Scientist: The target is a discoidin domain-containing protein from Streptomycetaceae, possibly just one domain of it. Its site consists mostly of loops, faced by two helices of a 92-residue minibinder.

Target: MAQGRPATASGTSQTYGPGNAVDGDANSYWESTNNAFPQWIQVDLGCSRSLSKAVLKLPPATAWAARTQTLTVQGSTDGTTFTTLVNSAGYTFDPATGNTATINLPATPTRYLRLNVTGNTGWPAAQLSEFQVFGA

Starting binder: EEEEEEEEEEEELEALKEIITALQNSVQAMRDAAWKMDLYLEKLEKASPSNKKLIKLLKAFVERMFKNLEEFQQALQNIKQEVKRELEELRQ

Predicted starting complex, target first:
């Protein structure tokens, strides 16, 4: 649902823009403005949809050592008023399991899906190479 | 005198913050280079079977460098947070 959709973010480090999270290339990644948590990324799904899960990835290479990003999942139907869909939790990205984290989502109708990141144990910024979204 | 000592300490702490930020910028630039090189070496490994062993050795070094640079960045961030706590304490 998210691949190829418009993605925006609170900030970008160098050339690591939010489009890298929706381009289908697990080796390209978005990196937020460094040392400036909280940071967010969001995708406009085009219309309000019932969702089931999000799958988040970082590059699968072993160089990307295991790290935990702490984040809240937020949703909106109008792009301005966001509600919490999943409370703040730590999500571990580990190359041993493909640097992939899965988040179950409530069936709440959602057009704009936002990740609000407050921490990362591996780098002082939010990082995301794929932001996949699945319908109910 | 006590006031002058506190102003001097505050200026020193602010200077340390700036030094740490400059180091963090350098670490970030080196990390970017290491990742780009790792991707390039992976492509080269697939295209060059006769040099595969040498390319794997260099790739392992670059991946270790990437990991070390991430560790350095976290260490610098921790030191920066200590400086921020000292400034906060001084300004209260």
């Amino acid at each position: 649902m998210a691949q190829g959709r418009p993605a925006t973010a609170s900030g970008t480090s160098q050339t690591y823009g939010p489009g890298n999270a929706v381009d289908g290339d697990a080796n390209s990644y978005w990196e937020s403005t460094n040392n400036a948590f909280p940071q967010w990324i969001q995708v406009d799904l085009g219309c309000s949809r019932s969702l089931s899960k999000a799958v988040l990835k970082l590059p699968p290479a072993t160089a990307w050592a295991a790290r935990t990003q702490t984040l809240t999942v937020q949703g909106s139907t109008d792009g301005t008023t966001f509600t919490t869909l999943v409370n703040s939790a730590g999500y571990t990205f580990d190359p041993a399991t493909g640097n992939t984290a899965t988040i179950n989502l409530p069936a709440t109708p959602t057009r704009y899906l936002r990740l609000n990141v407050t921490g990362n144990t591996g780098w002082p910024a939010a990082q995301l190479s794929e932001f996949q979204v699945f319908g109910a | 005198e006590e006031e002058e000592e506190e102003e001097e300490e505050e200026e020193e702490l602010e200077a340390l913050k700036e030094i740490i930020t400059a180091l963090q910028n350098s670490v970030q630039a080196m990390r970017d280079a290491a990742w780009k090189m790792d991707l390039y070496l992976e492509k080269l490994e697939k295209a060059s079977p006769s040099n595969k062993k040498l390319i794997k050795l260099l790739k392992a070094f670059v991946e270790r460098m990437f990991k070390n640079l991430e560790e350095f960045q976290q260490a610098l961030q921790n030191i920066k947070q200590e400086v921020k706590r000292e400034l906060e304490e001084l300004r209260q």

Colleague: All structures and binding effects here are predictions from modelled interfaces, not measurements. On the binder's first helix, Arg31 forms a salt bridge with target Glu31, and Trp35 lies among target Asn27, Tyr29, Pro59, Ala61 and Trp64. On the second, Glu70 pairs with target Arg67. Both helices meet target Trp123.

Scientist: Which way does binding move if we mutate the binder's asparagine 25 to aspartate and glutamine 74 to methionine?

Colleague: Predicted binding improves, making this the baseline, our best design so far. Position 25 has no steady contact either way. On the second helix, Gln74 only grazes the target, whereas Met74 rests against target Thr121, Gly122 and Trp123, and binder Gln77 gains contact with target Pro124. Better nonpolar packing is plausible, though neither mutation is tested alone.

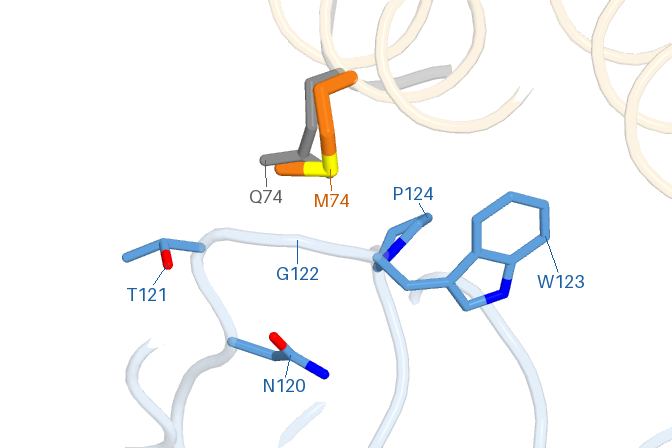
Glutamine 74 to methionine beside target Thr121, Gly122 and Trp123, with the old side chain gray, the new one orange and target residues blue. Only one of the repeated predictions is pictured each time, with dashes for its possible hydrogen bonds; only those that persist from model to model count as bonds in the text.

Scientist: Should we expect improvement from alanine 29 to aspartate, glutamine 73 to methionine and glutamine 77 to asparagine?

Colleague: Yes, improvement is expected, and all three join the baseline. Met73 keeps the contacts with target Trp123 and Pro124, whose rings may suit it better than a polar amide. Asn77 preserves a hydrogen bond to target Asn35, and Asp29 brushes target Gln14. Binder Gln28 gains a hydrogen bond to target Asn34, while Met74 loses target Thr121.

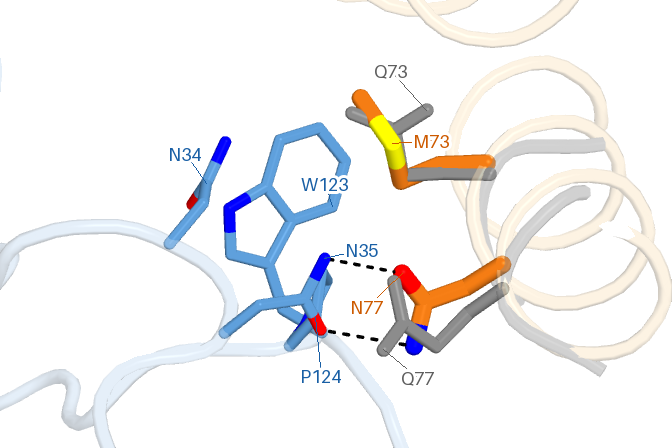
Glutamine 73 to methionine and glutamine 77 to asparagine, with target Asn34, Asn35, Trp123 and Pro124.

Scientist: How would you classify aspartate 32 to methionine with leucine 39 to isoleucine?

Colleague: As affinity-reducing in the prediction, so the baseline stays. Met32 lies against target Gln14 and Tyr16 but loses aspartate's hydrogen bond to that tyrosine. This may outweigh a new bond from binder Asp29 to target Gln14. Position 39 contacts target Asn27 either way.

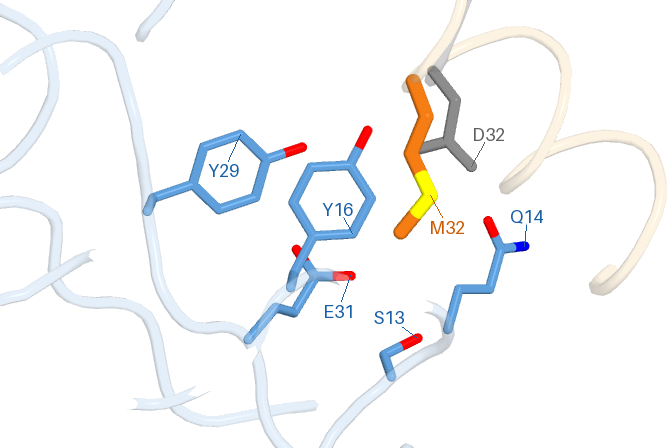
Aspartate 32 to methionine near target Gln14 and Tyr16.

Scientist: What happens with arginine 31 to phenylalanine, leucine 39 to glutamine and leucine 69 to isoleucine?

Colleague: Predicted binding decreases sharply. Phe31 meets target Trp64 and Trp123 but cannot form the salt bridge to target Glu31. Binder Gln28 also loses its hydrogen bonds to target Ser13 and Glu31, and Gln39 scarcely reaches target Asn27. New packing, including Ile69 against target Trp123, apparently cannot replace that polar network.

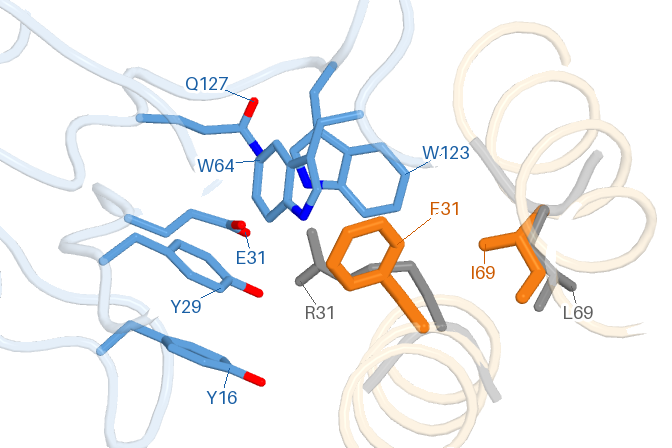
Arginine 31 to phenylalanine and leucine 69 to isoleucine, with target Glu31, Trp64 and Trp123.

Scientist: Which direction does binding take with tryptophan 35 to aspartate, leucine 39 to serine and lysine 67 to isoleucine?

Colleague: It deteriorates greatly in the model. Small, charged Asp35 loses tryptophan's broad packing and its hydrogen bond to the backbone of target Asn27, probably leaving that surface poorly covered. Ser39 also loses hold of that asparagine, while position 67 shifts from target Ala65 to Ala63.

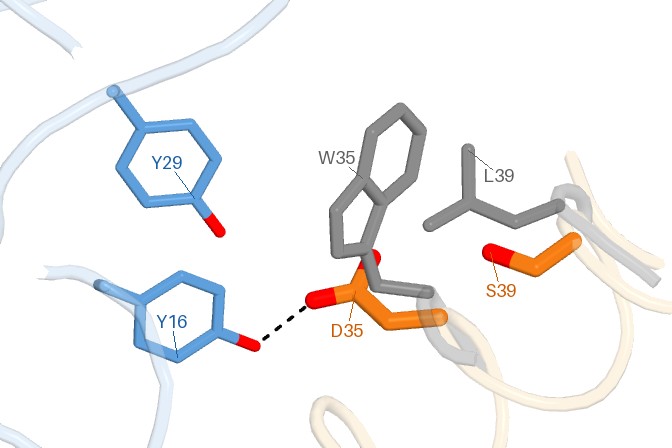
Tryptophan 35 to aspartate and leucine 39 to serine near target Tyr16 and Tyr29, with the old binder laid onto the new pose.

Scientist: Would glutamate 63 to methionine with methionine 73 to tryptophan improve the binder?

Colleague: No, expect a large decline. Met63 still touches target Ala63, and Trp73 adds contact with target Asn34. Nearby, though, binder Met74 trades target Gly122 for Pro124, which binder Asn77 loses. The bulky ring may disturb its neighbours, but these contacts hardly explain so large a drop.

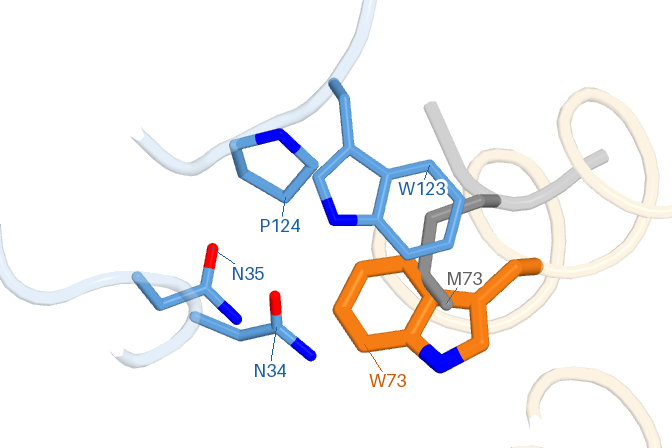
Methionine 73 to tryptophan beside target Asn34, Trp123 and Pro124.

Scientist: How does leucine 69 to methionine with glutamate 70 to phenylalanine rate?

Colleague: It is predicted to reduce affinity. Phe70 lies against target Trp64, Arg67 and Trp123, but the salt bridge to that arginine disappears, suggesting the charge matters. Met69 only skims target Trp123.

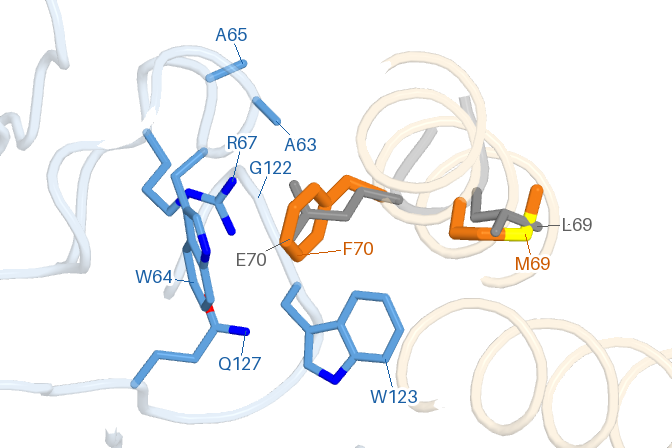
Glutamate 70 to phenylalanine and leucine 69 to methionine, with target Trp64, Arg67 and Trp123.

Scientist: Suppose we change glutamate 63 to alanine and phenylalanine 66 to methionine. What happens?

Colleague: Predicted binding stays put, and so does the baseline. Binder Ala63 still touches the target's Ala63, and Met66 meets target Ala63 and Trp64 as phenylalanine does. A flexible nonpolar chain seems able to stand in for the ring.

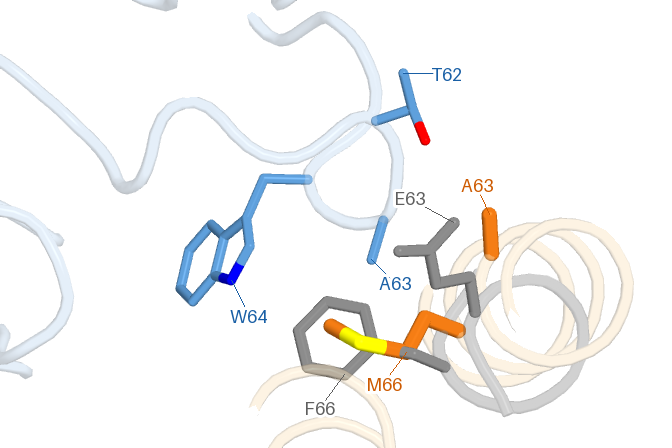
Phenylalanine 66 to methionine and glutamate 63 to alanine, with target Thr62, Ala63 and Trp64.

Scientist: How does binding shift with tryptophan 35 to methionine and glutamate 63 to serine?

Colleague: Computed binding deteriorates steeply. Met35 merely brushes target Tyr29 and Trp64 and lacks the backbone hydrogen bond, so hydrophobicity alone seems insufficient here. Ser63 hardly reaches target Ala63 and binder Lys67 loses target Ala65, which may contribute.

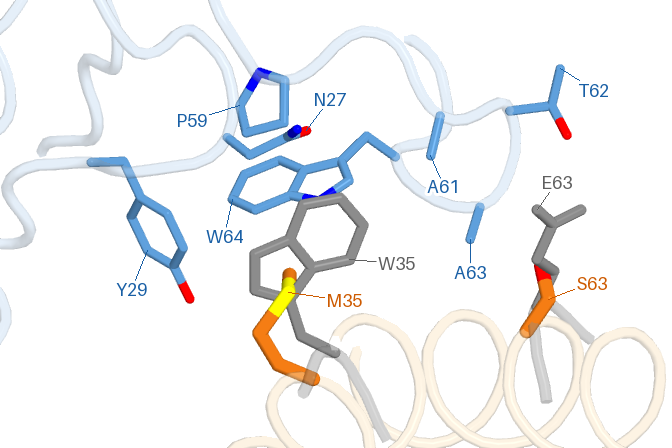
Tryptophan 35 to methionine and glutamate 63 to serine, with target Asn27, Tyr29, Ala63 and Trp64.

Scientist: Should arginine 31 to alanine with leucine 69 to proline help?

Colleague: No, expect a severe decline. The binder cannot be placed reliably, so its contacts are unknown. Alanine cannot keep the salt bridge to target Glu31, and proline may disrupt the second helix.

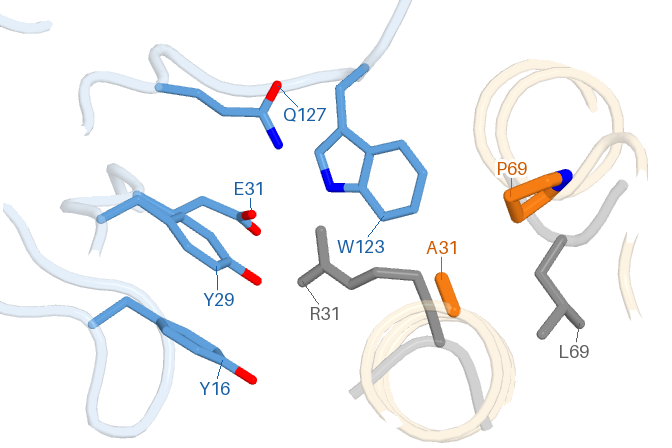
Arginine 31 to alanine and leucine 69 to proline, with target Glu31 and Trp123.

Scientist: How would you class lysine 52 to arginine with glutamate 63 to alanine?

Colleague: Neutral for predicted affinity, so neither is kept. Position 52, on the second helix, has no steady target contact with either side chain, and alanine seems sufficient to meet target Ala63.

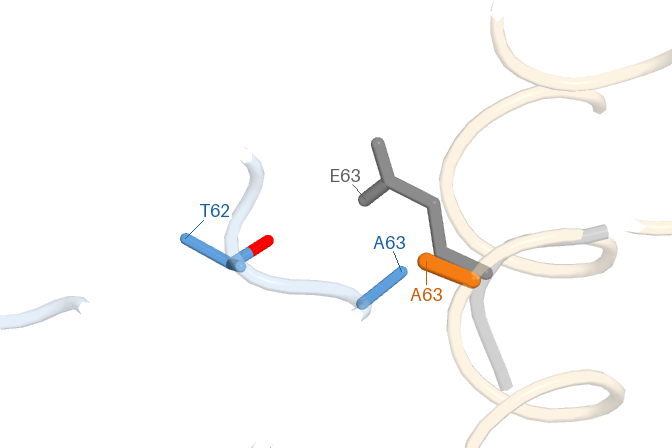
Glutamate 63 to alanine beside target Thr62 and Ala63.

Scientist: What follows from glutamine 28 to histidine, tryptophan 35 to leucine and lysine 67 to glutamate?

Colleague: Predicted binding decreases greatly, with no trustworthy placement to inspect. In the baseline, Gln28 hydrogen-bonds to target Ser13, Glu31 and Asn34, Trp35 covers a broad patch, and Lys67 touches target Ala65. Disturbing any of these could contribute.

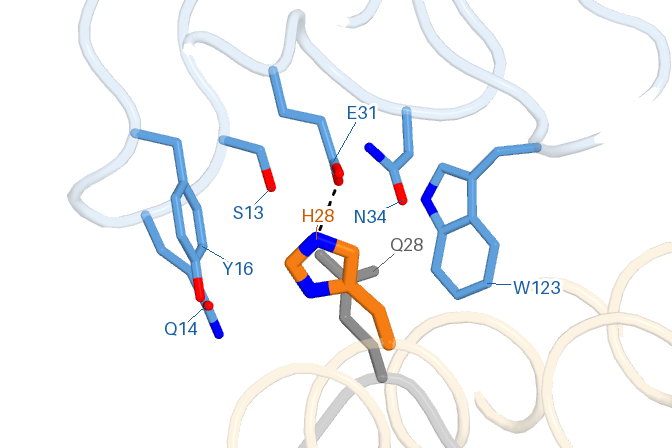
Glutamine 28 to histidine near target Ser13, Glu31, Asn34 and Trp123.

Scientist: Does binding move either way with glutamate 1 to aspartate and isoleucine 19 to valine?

Colleague: No real change is predicted, and the baseline stands. Position 1 is at the binder's tip and 19 is in its first helix. Neither steadily contacts the target before or after these conservative mutations.

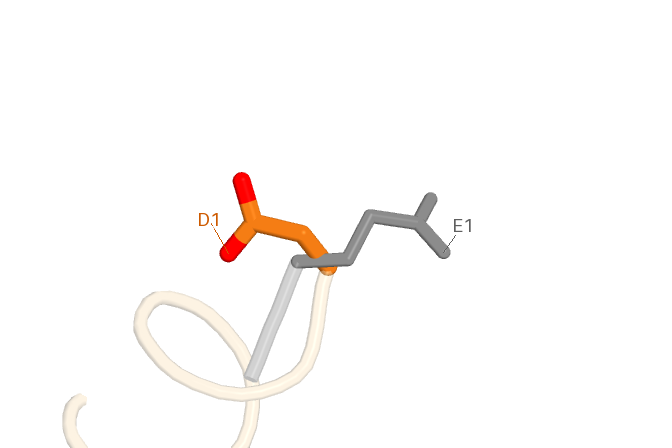
Glutamate 1 to aspartate, with no target residue close enough to draw.

Scientist: Would arginine 31 to methionine with methionine 73 to alanine make a better design?

Colleague: No, expect a far worse one. Its bound arrangement is uncertain, so I can only reason from chemistry. Methionine lacks the charge to pair with target Glu31, and alanine offers little surface to target Trp123 and Pro124.

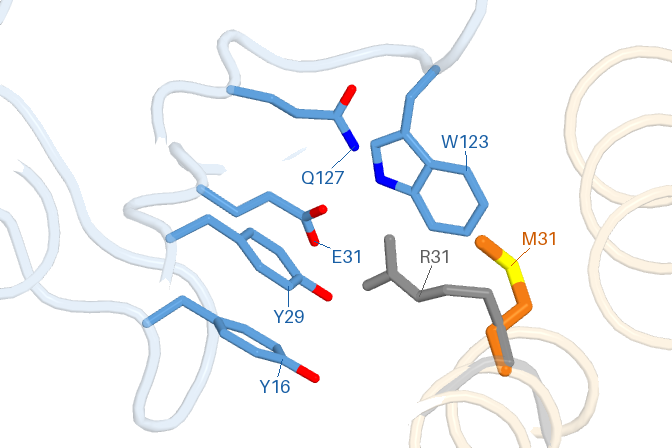
Arginine 31 to methionine near target Glu31 and Trp123, with the variant laid onto the earlier design's pose.

Scientist: Is lysine 80 to tyrosine with glutamine 81 to methionine enhancing, reducing or neutral?

Colleague: It is predicted to enhance affinity and becomes the baseline. Both positions, late in the second helix, go from grazing target Asn35 to resting against it, plausibly extending the buried surface. Hydrogen bonds also appear from binder Gln24, Asp29 and Arg31 to target Asn35, Gln14 and Tyr29, respectively. The two mutations' contributions cannot be separated.

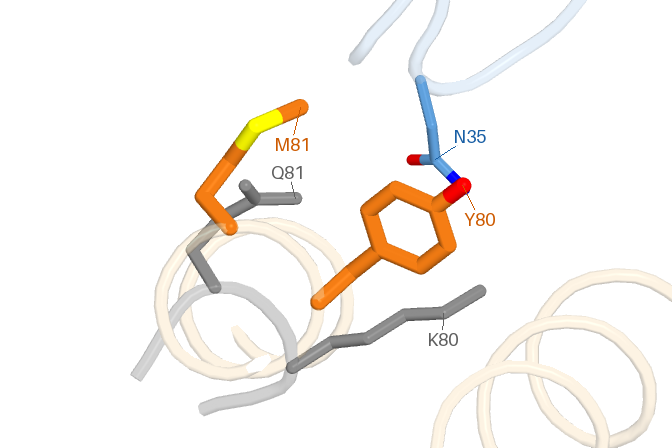
Lysine 80 to tyrosine and glutamine 81 to methionine beside target Asn35.

Scientist: What happens if we now introduce glutamate 63 to alanine and lysine 67 to arginine?

Colleague: Modelled binding holds steady, so neither carries forward. Position 63 loses a hydrogen bond that this baseline makes to target Thr62. Arg67 preserves lysine's bond to that threonine's backbone and adds contact with target Ala65.

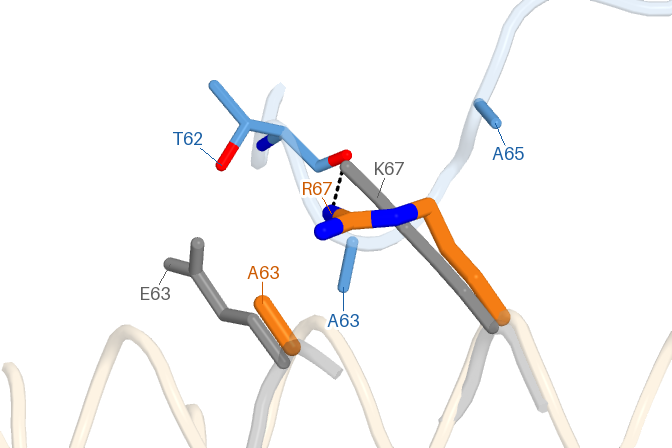
Lysine 67 to arginine and glutamate 63 to alanine, with target Thr62, Ala63 and Ala65.

Scientist: Which way does glutamate 63 to alanine with isoleucine 79 to arginine take binding?

Colleague: Neither way appreciably, by prediction. Position 79 makes no lasting target contact in either form. Binder positions 63 and 67 both lose their hydrogen bonds to target Thr62, suggesting those bonds contribute little.

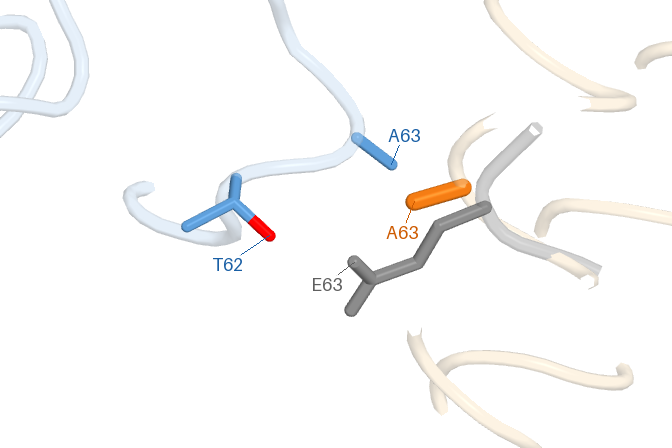
Glutamate 63 to alanine near target Thr62 and Ala63.

Scientist: Should we expect a gain from arginine 31 to phenylalanine, aspartate 38 to threonine and leucine 69 to isoleucine?

Colleague: No, expect a large decline. Phe31 and Ile69 both meet target Trp123, but arginine's salt bridge to target Glu31 and hydrogen bond to target Tyr29 vanish, a likely cost. Position 38 loses its faint contacts, and binder Phe66 loses target Trp64, so the blame may be shared.

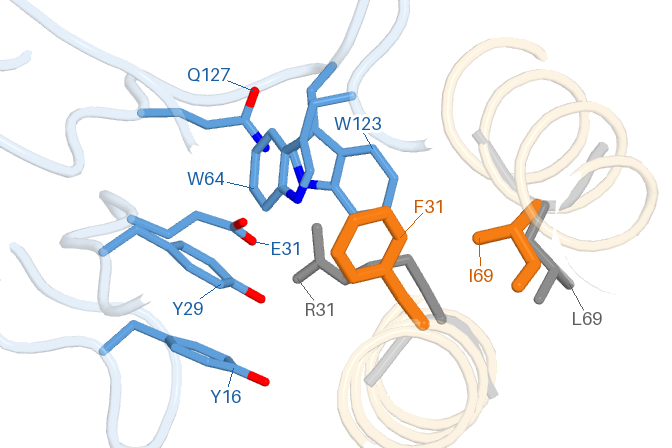
Arginine 31 to phenylalanine and leucine 69 to isoleucine, with target Tyr29, Glu31, Trp64 and Trp123.

Scientist: Where would you place leucine 23 to isoleucine with glutamate 63 to alanine?

Colleague: As neutral in predicted affinity, leaving the baseline unchanged. First-helix position 23 has no steady target contact either way. Binder position 63 again keeps touching target Ala63 and gives up its bond to target Thr62 without evident cost.

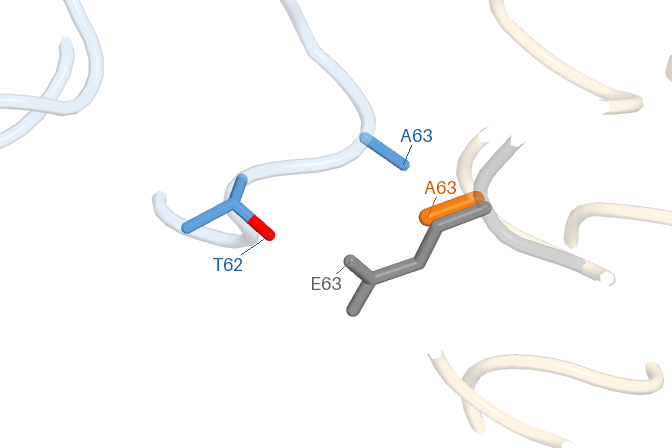
Glutamate 63 to alanine alongside target Thr62 and Ala63.

Scientist: Which design is best overall?

Colleague: The one carrying Asp25, Asp29, Met73, Met74, Asn77, Tyr80 and Met81. It is predicted to bind far better than the start, with a confidently modelled interface.

Final binder: EEEEEEEEEEEELEALKEIITALQDSVQDMRDAAWKMDLYLEKLEKASPSNKKLIKLLKAFVERMFKNLEEFMMALNNIYMEVKRELEELRQ

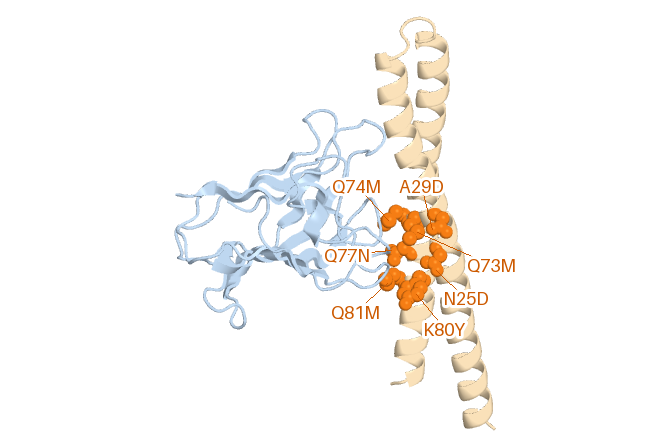
The whole final complex, with the target pale blue, the binder pale orange and side chains that differ from the start as orange spheres.

Scientist: So what does this target want from a binder?

Colleague: On the first helix, the predictions favor Trp35, a broad ring that also hydrogen-bonds to the backbone of target Asn27, and positively charged Arg31 opposite target Glu31. They favor hydrogen-bonding neighbours too, with Gln28 toward target Ser13, Glu31 and Asn34, and Asp32 toward target Tyr16.

On the second helix, they favor acidic Glu70 opposite target Arg67, flexible nonpolar methionines at 73 and 74 against the target's Trp123 loop, and Asn77, Tyr80 and Met81 around target Asn35. The binder tolerates alanine at 63, methionine at 66 and arginine at 67.

Because the mutations come in groups, individual preferences remain inferences. Still, the predictions argue against shrinking Trp35, replacing the charges at 31, 32 or 70 with nonpolar groups, putting tryptophan or alanine at 73, or placing proline in the helix at 69.